# A nanobody against a helical bAvd-like protein

An isoleucine surrounded by charged neighbors marks this site on a bAvd-like domain-containing protein from the unclassified Parcubacteria group. The site is built from helices, and the binder is a nanobody of 126 residues. Every structure and outcome here is a prediction, and none comes from a binding experiment.

Target sequence: MLDYADLVIFQKTYDLTLRMYPVISRFPKNQRYVLGQRIENILVSMILDIVEINKERGRDRSIKMKVLSDNLDDLKVLVRLAKDLRFISIKKYAIFIEKISEIGKLLGGWQKTLI

Starting nanobody: QVQLQESGGGLVQAGGSLTLSCAVSGLTSSIGYLGWFRQAPGKEREFVAAIRVLGGSTYYTDSVKGRFTISRDNAKNTVFLQMNSLKPEDTAVYYCAALEYLFGANLFGKDKYAYWGQGTQVTVSS

Backbone model:
């Protein structure tokens, strides 16, 4: 059984990462390198958060979900900044925000499956 | 390289207050959390509180919620632990520690924290 790979939230987060990486690689590379790298780091962190949450059976599960939620909130802010700085188009921003919102809804549902 | 130095420990009466400070230097963009652990004699080092570098979210172990507050002065690169309503069971060596964003889901366990201070003693007398 592929525990984390069967989770819809993992699949959606992994897909978002695959879609965002090429877009981030096209950011202006000079003085703005920090923003792209930070977004990439959050995306990888979210994937690992899901793997760790899926392993957890005790009280730490809800706290690990809070960490994922904080990463998701940070991602929303930084993607908006990338749009405001014109590093991504309004159209791409709309697509990414829709996918981020979907992941947020899945996290909310996952939180309700407390053990 | 990340370096952490605690200060502010001491002897305090039960019910009293104390503020610990952690001077942080060498912080890199990969460091996501700054936190406090404590180790009572004969016990394992345990998580107390942490603050997320970006956004400032805070996390606490249950036994200190409502009594302890973690905060950060970004201008001074200093993390604080305000300890109120202290109890004898809070007696421990308190350690400042740093954790990378990558390991945020391991926030409550010591094993993924790569950077530690030397510790400061807090003693709460009855």
């Amino acid at each position: 059984m592929l525990d984390y790979a069967d989770l819809v939230i993992f699949q959606k987060t992994y897909d978002l990462t695959l879609r965002m990486y090429p877009v981030i690689s096209r950011f202006p590379k000079n003085q703005r390198y920090v923003l792209g790298q930070r977004i990439e780091n959050i995306l990888v962190s979210m994937i690992l958060d899901i793997v760790e949450i899926n392993k957890e059976r005790g009280r730490d599960r809800s706290i690990k979900m809070k960490v994922l939620s904080d990463n998701l909130d940070d991602l929303k802010v930084l993607v908006r900044l990338a749009k405001d700085l014109r590093f991504i188009s309004i159209k791409k921003y709309a697509i990414f925000i829709e996918k981020i919102s979907e992941i947020g809804k899945l996290l909310g549902g996952w939180q309700k499956t407390l053990i | 390289q990340v370096q952490l130095q605690e200060s502010g420990g001491g002897l305090v009466q039960a019910g009293g207050s104390l503020t610990l400070s952690c001077a942080v230097s060498g912080l890199t963009s990969s460091i996501g959390y700054l936190g406090w652990f404590r180790q009572a004699p004969g016990k394992e080092r345990e998580f107390v509180a942490a603050i997320r570098v970006l956004g400032g979210s805070t996390y606490y172990t249950d036994s200190v919620k409502g009594r302890f507050t973690i905060s950060r002065d970004n201008a001074k690169n200093t993390v604080f632990l305000q300890m109120n309503s202290l109890k004898p069971e809070d007696t421990a060596v308190y350690y400042c520690a740093a954790l990378e964003y990558l390991f945020g889901a391991n926030l409550f366990g010591k094993d993924k924290y790569a950077y530690w201070g030397q510790g400061t003693q807090v003693t709460v007398s009855s």

Numbering runs sequentially along each chain rather than following an antibody scheme. At the start, the nanobody's CDR2 loop reaches the target's K66, V67, D70, N71 and D74, while CDR3 lies against L48, E52, I63 and K64. All mutations are in the nanobody. Each variant is built on, and compared with, the working design, meaning the best one so far.

## CDR3 and its CDR2 neighbors

Q: What happens with L54->K in CDR2, plus Y101->W and G104->Q in CDR3?

A: Predicted affinity decreases sharply. Beforehand, L54 rests on the target's D74, Y101 grazes its R38 and S45, and G104 grazes its V67. The added bulk in CDR3 may be hard to fit, but the variant has no reliable pose to show this.

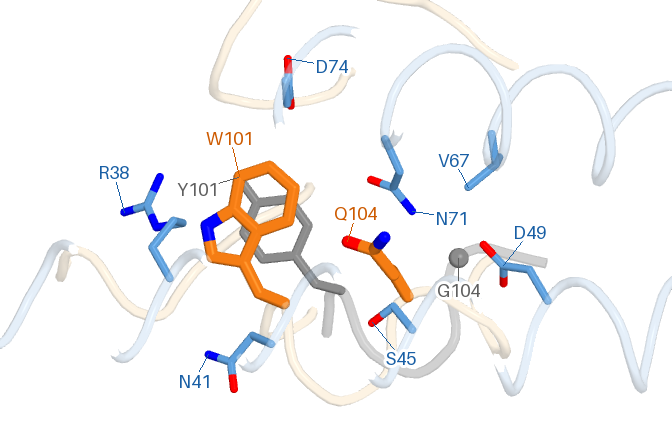
Y101->W and G104->Q near the target's R38, S45 and V67, with old side chains gray, new ones orange and target residues blue. Throughout, dashed lines are the polar contacts of just the one model drawn; the discussion ignores those that don't recur across predictions.

Q: How do L102->V and A105->P fare in CDR3?

A: They are expected to hurt. L102 lies against the target's L48, and A105 against its E52 and K64. Valine has less reach and proline constrains the backbone; either could matter, though the new binding geometry is uncertain.

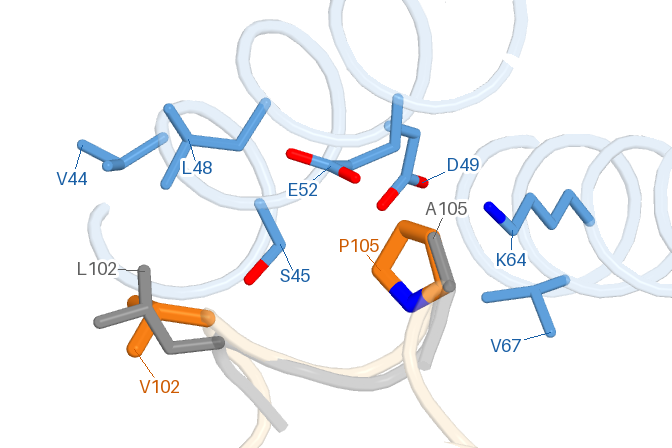
L102->V and A105->P beside the target's L48, E52 and K64.

Q: What about Y59->R in CDR2, with Y101->L and N106->D in CDR3?

A: The trio is predicted to diminish binding greatly. Y59 covers the target's K66 and V67 and hydrogen bonds to its D70, while Y101 and N106 make only glancing contact. No dependable pose emerges, but arginine near the target's K66 and aspartate near its E52 could each meet a like charge.

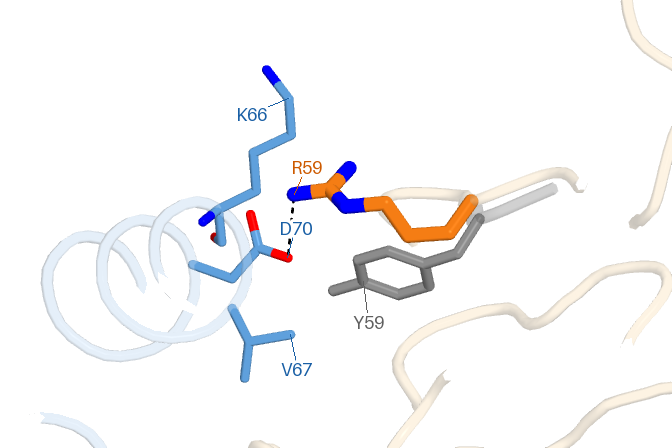
Y59->R with the target's K66, V67 and D70.

Q: What follows from L102->S and L107->P?

A: Predicted affinity decreases. Serine gives up the hydrophobic side chain that meets the target's L48, and proline replaces a leucine that skims its V67. Lost packing or a distorted CDR3 are both plausible, since the variant cannot be placed with confidence.

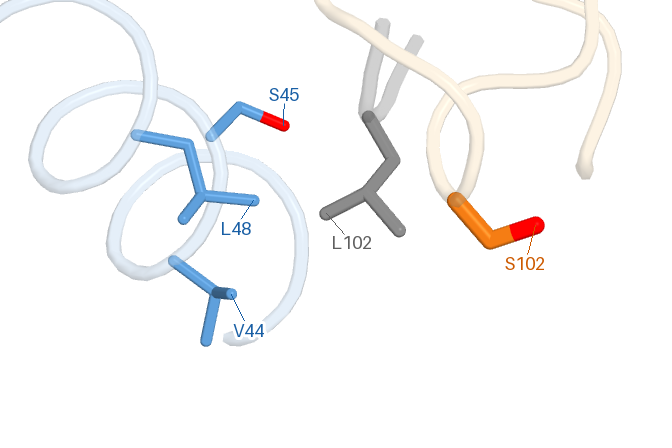
L102->S near the target's V44, S45 and L48, with the variant laid onto the earlier design's pose.

Q: What do Y101->Q and L102->Y do together?

A: Predicted affinity is essentially unchanged. Q101 forms a backbone hydrogen bond to the target's S45. Position 102 leaves the target's L48 to lie against its V44 and N41, hydrogen bonding to the latter. The new contacts seem to offset the old, and the working design stays as it is.

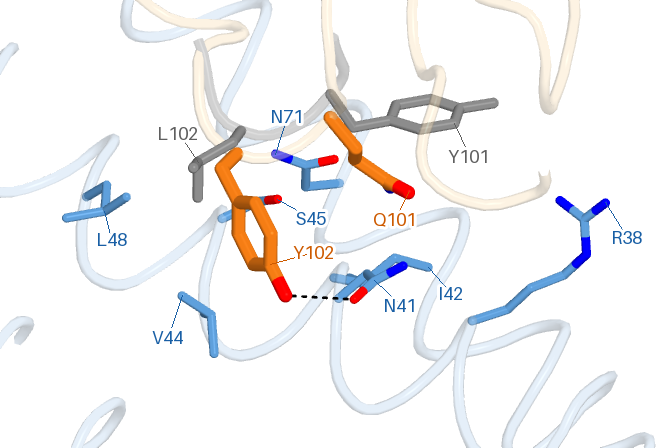
Y101->Q and L102->Y among the target's N41, V44, S45 and L48.

## The patch around the target's I63 and V67

Q: How does CDR3 respond to G104->L and F108->W?

A: This pair is predicted to diminish binding. G104 sits by the target's V67 and F108 leans on its I63. Both replacements are larger, so crowding is a reasonable guess, with no trustworthy pose to check it against.

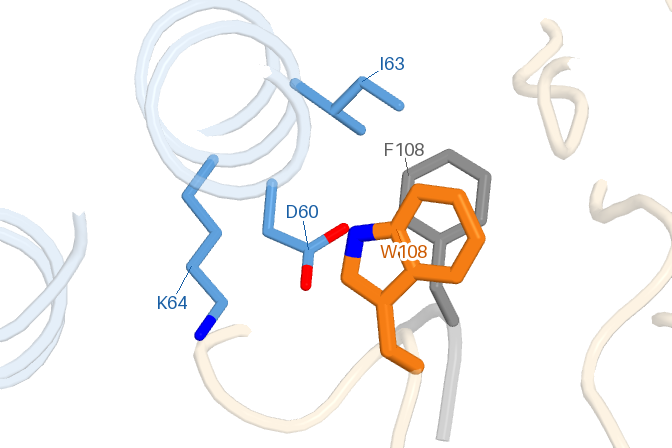
F108->W by the target's D60, I63 and K64.

Q: And Y59->F, N106->R and F108->L together?

A: Predicted affinity increases greatly, and this becomes the working design. F59 loses the hydrogen bond to the target's D70 but adds I63 to its packing partners. R106 forms a salt bridge with the target's E52, which asparagine only brushed. L108 fits against the target's D60 as well as I63, and the unchanged A105 gains contact with its D49. Charge pairing and closer packing may both contribute.

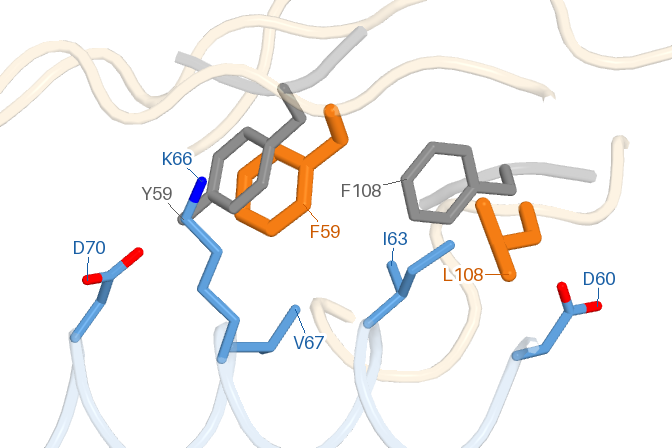
Y59->F and F108->L around the target's D60, I63, V67 and D70.

Q: What comes of F59->Y combined with Y101->L?

A: The combination is expected to help, and both mutations are carried forward. The restored hydroxyl of Y59 bonds to the target's D70 while the ring keeps its packing. L101 lies along the target's R38, replacing a backbone hydrogen bond to S45. The nanobody's framework residue D62 now meets the target's R59, and A105 and L107 reach its V67, although L102 leaves its V44 and L48. Since Y101->L also appeared in a poor variant, its companions there may have caused that loss.

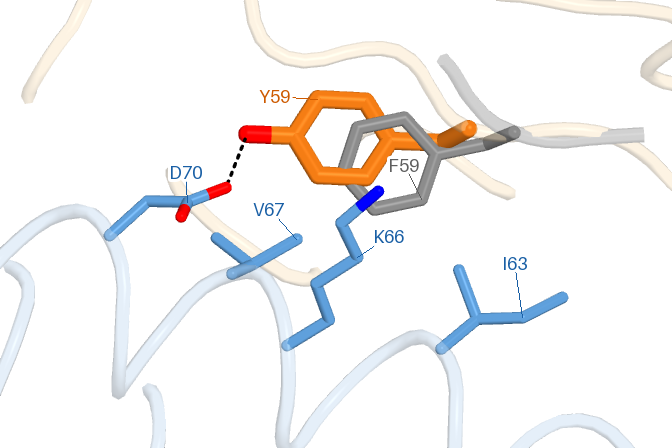
F59->Y with the target's I63, K66, V67 and D70.

Q: What is the effect of G104->V and L108->A?

A: Predicted affinity decreases steeply. G104 lies close to the target's S45, D49 and V67, and L108 spans its D60, I63 and K64. The pose is unresolved, but valine may crowd the first spot while alanine underfills the second.

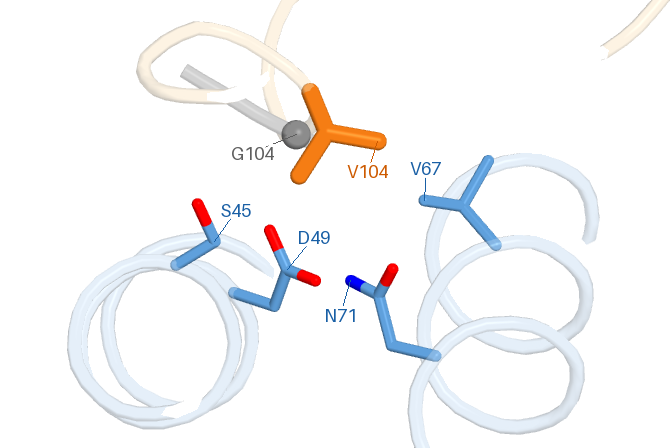
G104->V amid the target's S45, D49, V67 and N71.

Q: How about Y33->S in CDR1, with G104->A?

A: These mutations are expected to hurt. Position 33 loses its light touch on the target's V67 and N71, and A104 adds only a faint contact with N71. Elsewhere the nanobody's L54 and S57 gain contacts, but its S29, Y59 and D62 lose theirs with the target's R38, I63 and R59, respectively. The binder seems to shift.

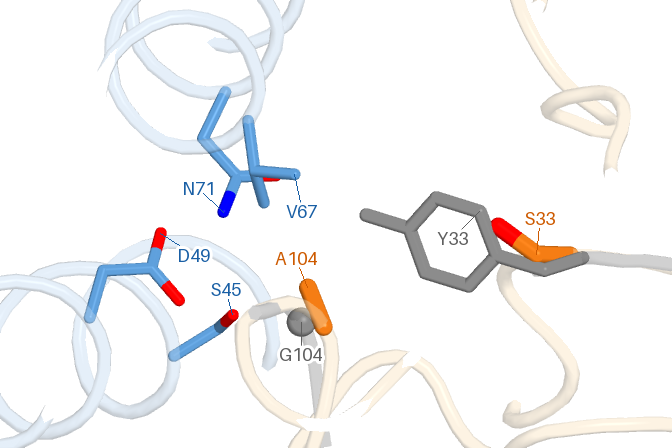
Y33->S and G104->A near the target's V67 and N71.

Q: What if G104->A is paired with L108->N?

A: This is predicted to diminish binding severely. A104 makes the same faint contacts, while N108 trades packing on the target's D60, I63 and K64 for a hydrogen bond to D60. The larger loss than in the previous variant suggests that a polar contact is a poor substitute for leucine's hydrophobic cover.

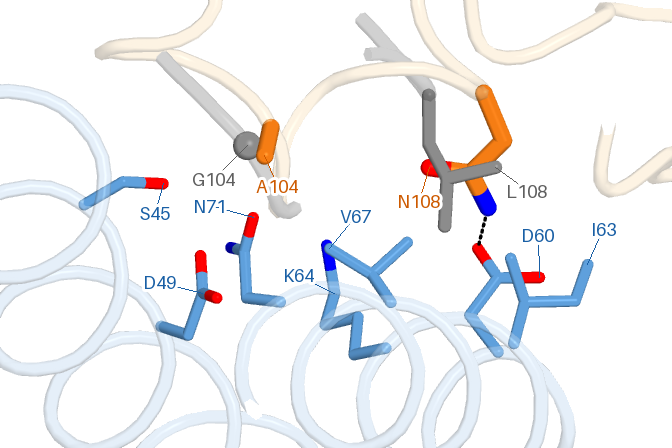
G104->A and L108->N with the target's D60, I63, K64 and V67.

## From the target's R38 across to D74

Q: Where do the CDR3 mutations L101->Y and A114->G lead?

A: Predicted affinity decreases. Position 101 exchanges packing on the target's R38 for a backbone hydrogen bond to its S45, and the nanobody's S29 loses its bond to R38. Position 114 has no lasting target contact either way. That points toward leucine being preferable at 101, though glycine could also loosen the loop.

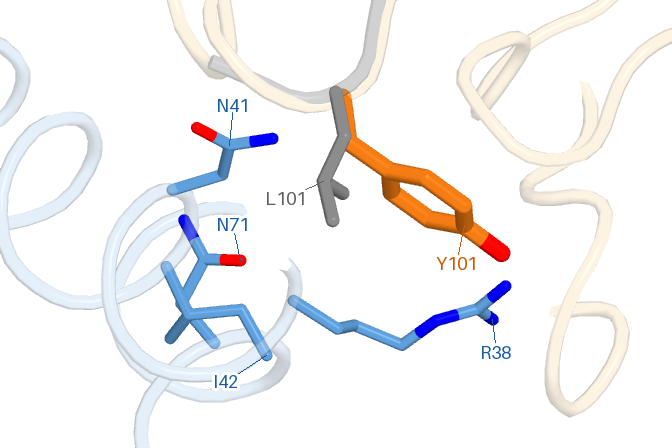
L101->Y beside the target's R38, N41 and I42.

Q: What results from R52->N in CDR2, with L101->Y and R106->N?

A: The set is expected to hurt badly. R52 hydrogen bonds to the target's N71 and forms a salt bridge with its D74, whereas the short, neutral asparagine hardly reaches either. Y101 moves to the target's N41 and S45, and N106 still contacts its E52, adding a hydrogen bond. The lost salt bridge is a likely contributor, though it is not tested alone.

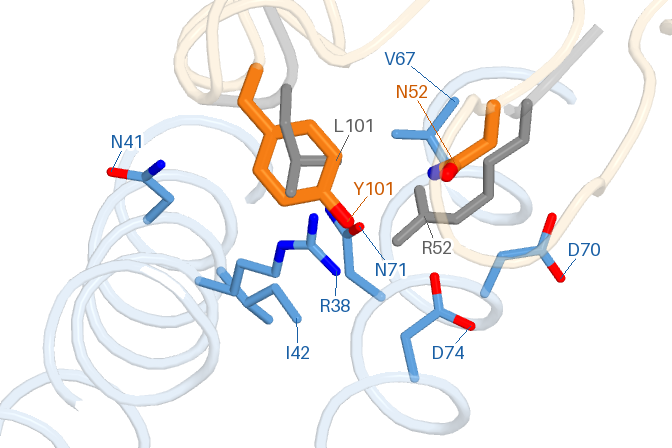
R52->N and L101->Y with the target's R38, N41, N71 and D74.

Q: How do L102->S and L108->F turn out?

A: Predicted affinity decreases markedly, and no credible pose is found. In the working design, L102 rests on the target's N41 and L108 on its D60, I63 and K64. Serine may be too small for the one site and a rigid ring awkward in the other.

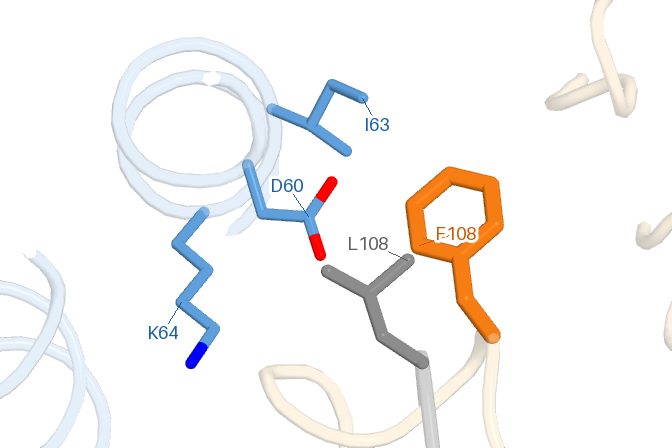
L108->F next to the target's D60, I63 and K64.

Q: What about one mutation in each loop: Y33->M, R52->T and L102->R?

A: They are predicted to diminish binding substantially. Threonine cannot reproduce the salt bridge to the target's D74, methionine replaces a ring near its V67, and arginine puts charge where leucine meets its N41. With the pose in doubt, the causes cannot be separated.

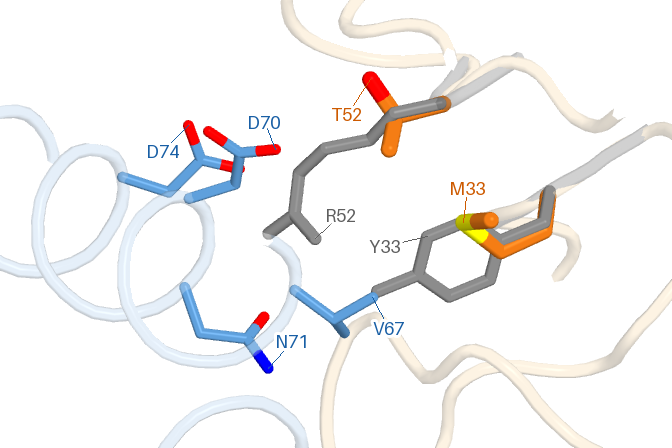
Y33->M and R52->T near the target's V67, N71 and D74, with the variant laid onto the earlier design's pose.

Q: What happens with S29->R in CDR1 and L54->R in CDR2?

A: Predicted affinity decreases by a wide margin. R54 gains a salt bridge with the target's D74, which leucine only grazed. However, position 29 swaps a backbone hydrogen bond to the target's R38 for a positive charge beside it, and A105 loses contact with the target's K64 and V67. Repulsion may outweigh the new pairing.

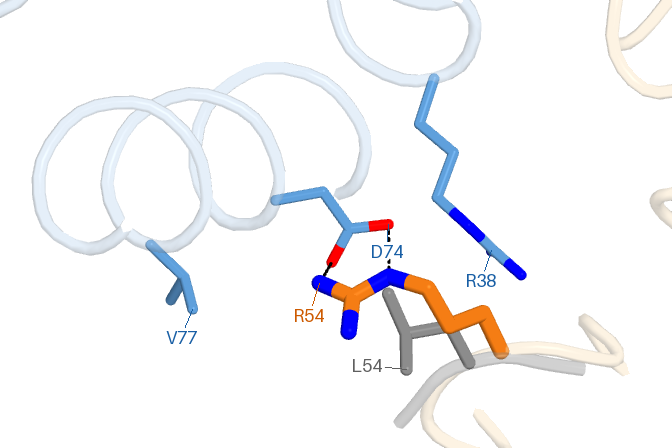
L54->R with the target's R38, D74 and V77.

Q: What do R52->K and R106->Y bring?

A: They are predicted to boost binding, and both join the working design. K52 keeps the hydrogen bond to the target's N71 and the salt bridge with its D74, with less packing than arginine. Y106 lies against the target's E52, as R106 did. CDR3 gains contact with the target's V44 and L48 and loses some with its K64 and V67. These exchanges do not clearly explain the gain.

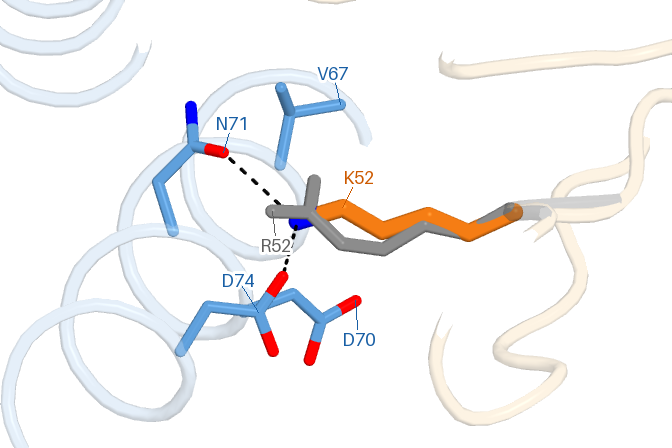
R52->K with the target's D70, N71 and D74.

Q: How do S29->A and L54->Y compare with the working design?

A: Predicted affinity holds about level, so neither is adopted. Position 29 skims the target's R38 before and after, while Y54 settles against that arginine. This added packing brings no evident benefit.

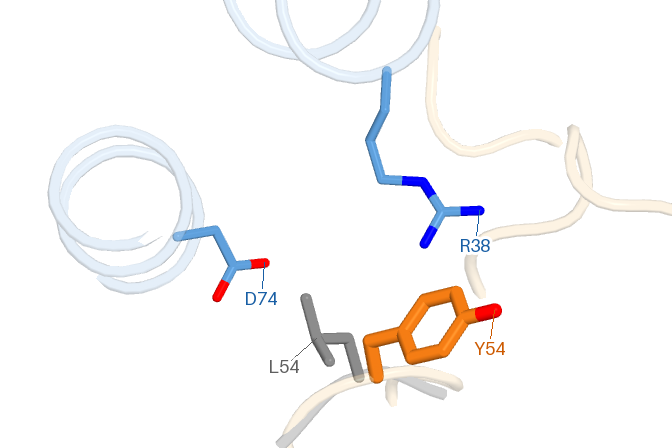
L54->Y with the target's R38 and D74.

## The whole interface

The best design carries R52->K, Y101->L, N106->Y and F108->L, with Y59 back as it began. Its predicted affinity is far higher than at the start, and its interface is modelled with confidence.

Final nanobody: QVQLQESGGGLVQAGGSLTLSCAVSGLTSSIGYLGWFRQAPGKEREFVAAIKVLGGSTYYTDSVKGRFTISRDNAKNTVFLQMNSLKPEDTAVYYCAALELLFGAYLLGKDKYAYWGQGTQVTVSS

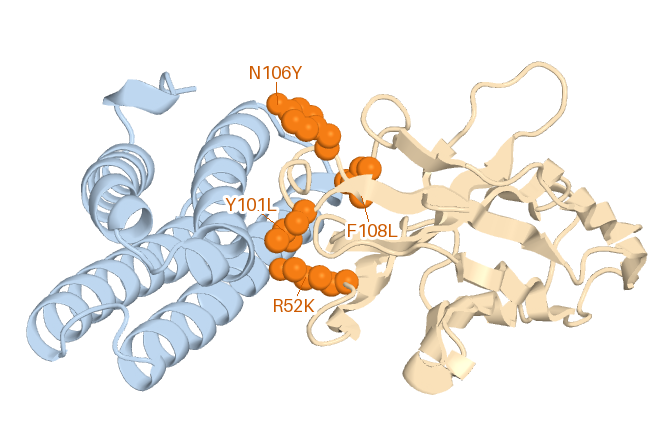
The final complex, with the target pale blue, the nanobody pale orange and side chains that differ from the start as orange spheres.

In CDR2, the predictions favor a long, positive side chain at 52 for the target's N71 and D74. They favor tyrosine at 59, its ring on the target's I63, K66 and V67 and its hydroxyl on D70. The nanobody's S57 and T58 add hydrogen bonds to D70 and K66, and its D62 pairs with the target's R59.

In CDR3, they favor leucine at 108 over the target's D60, I63 and K64, leucine at 101, and a sizeable uncharged residue at 102 near the target's V44. A105 nestles against the target's L48, D49 and E52, and tyrosine or arginine at 106 covers E52.

Most of these preferences are inferred from combined mutations. With that caution, the predictions argue against any side chain at 104, proline at 105 or 107, short neutral residues at 52, replacing leucine at 108, and positive charge at 29 beside the target's R38.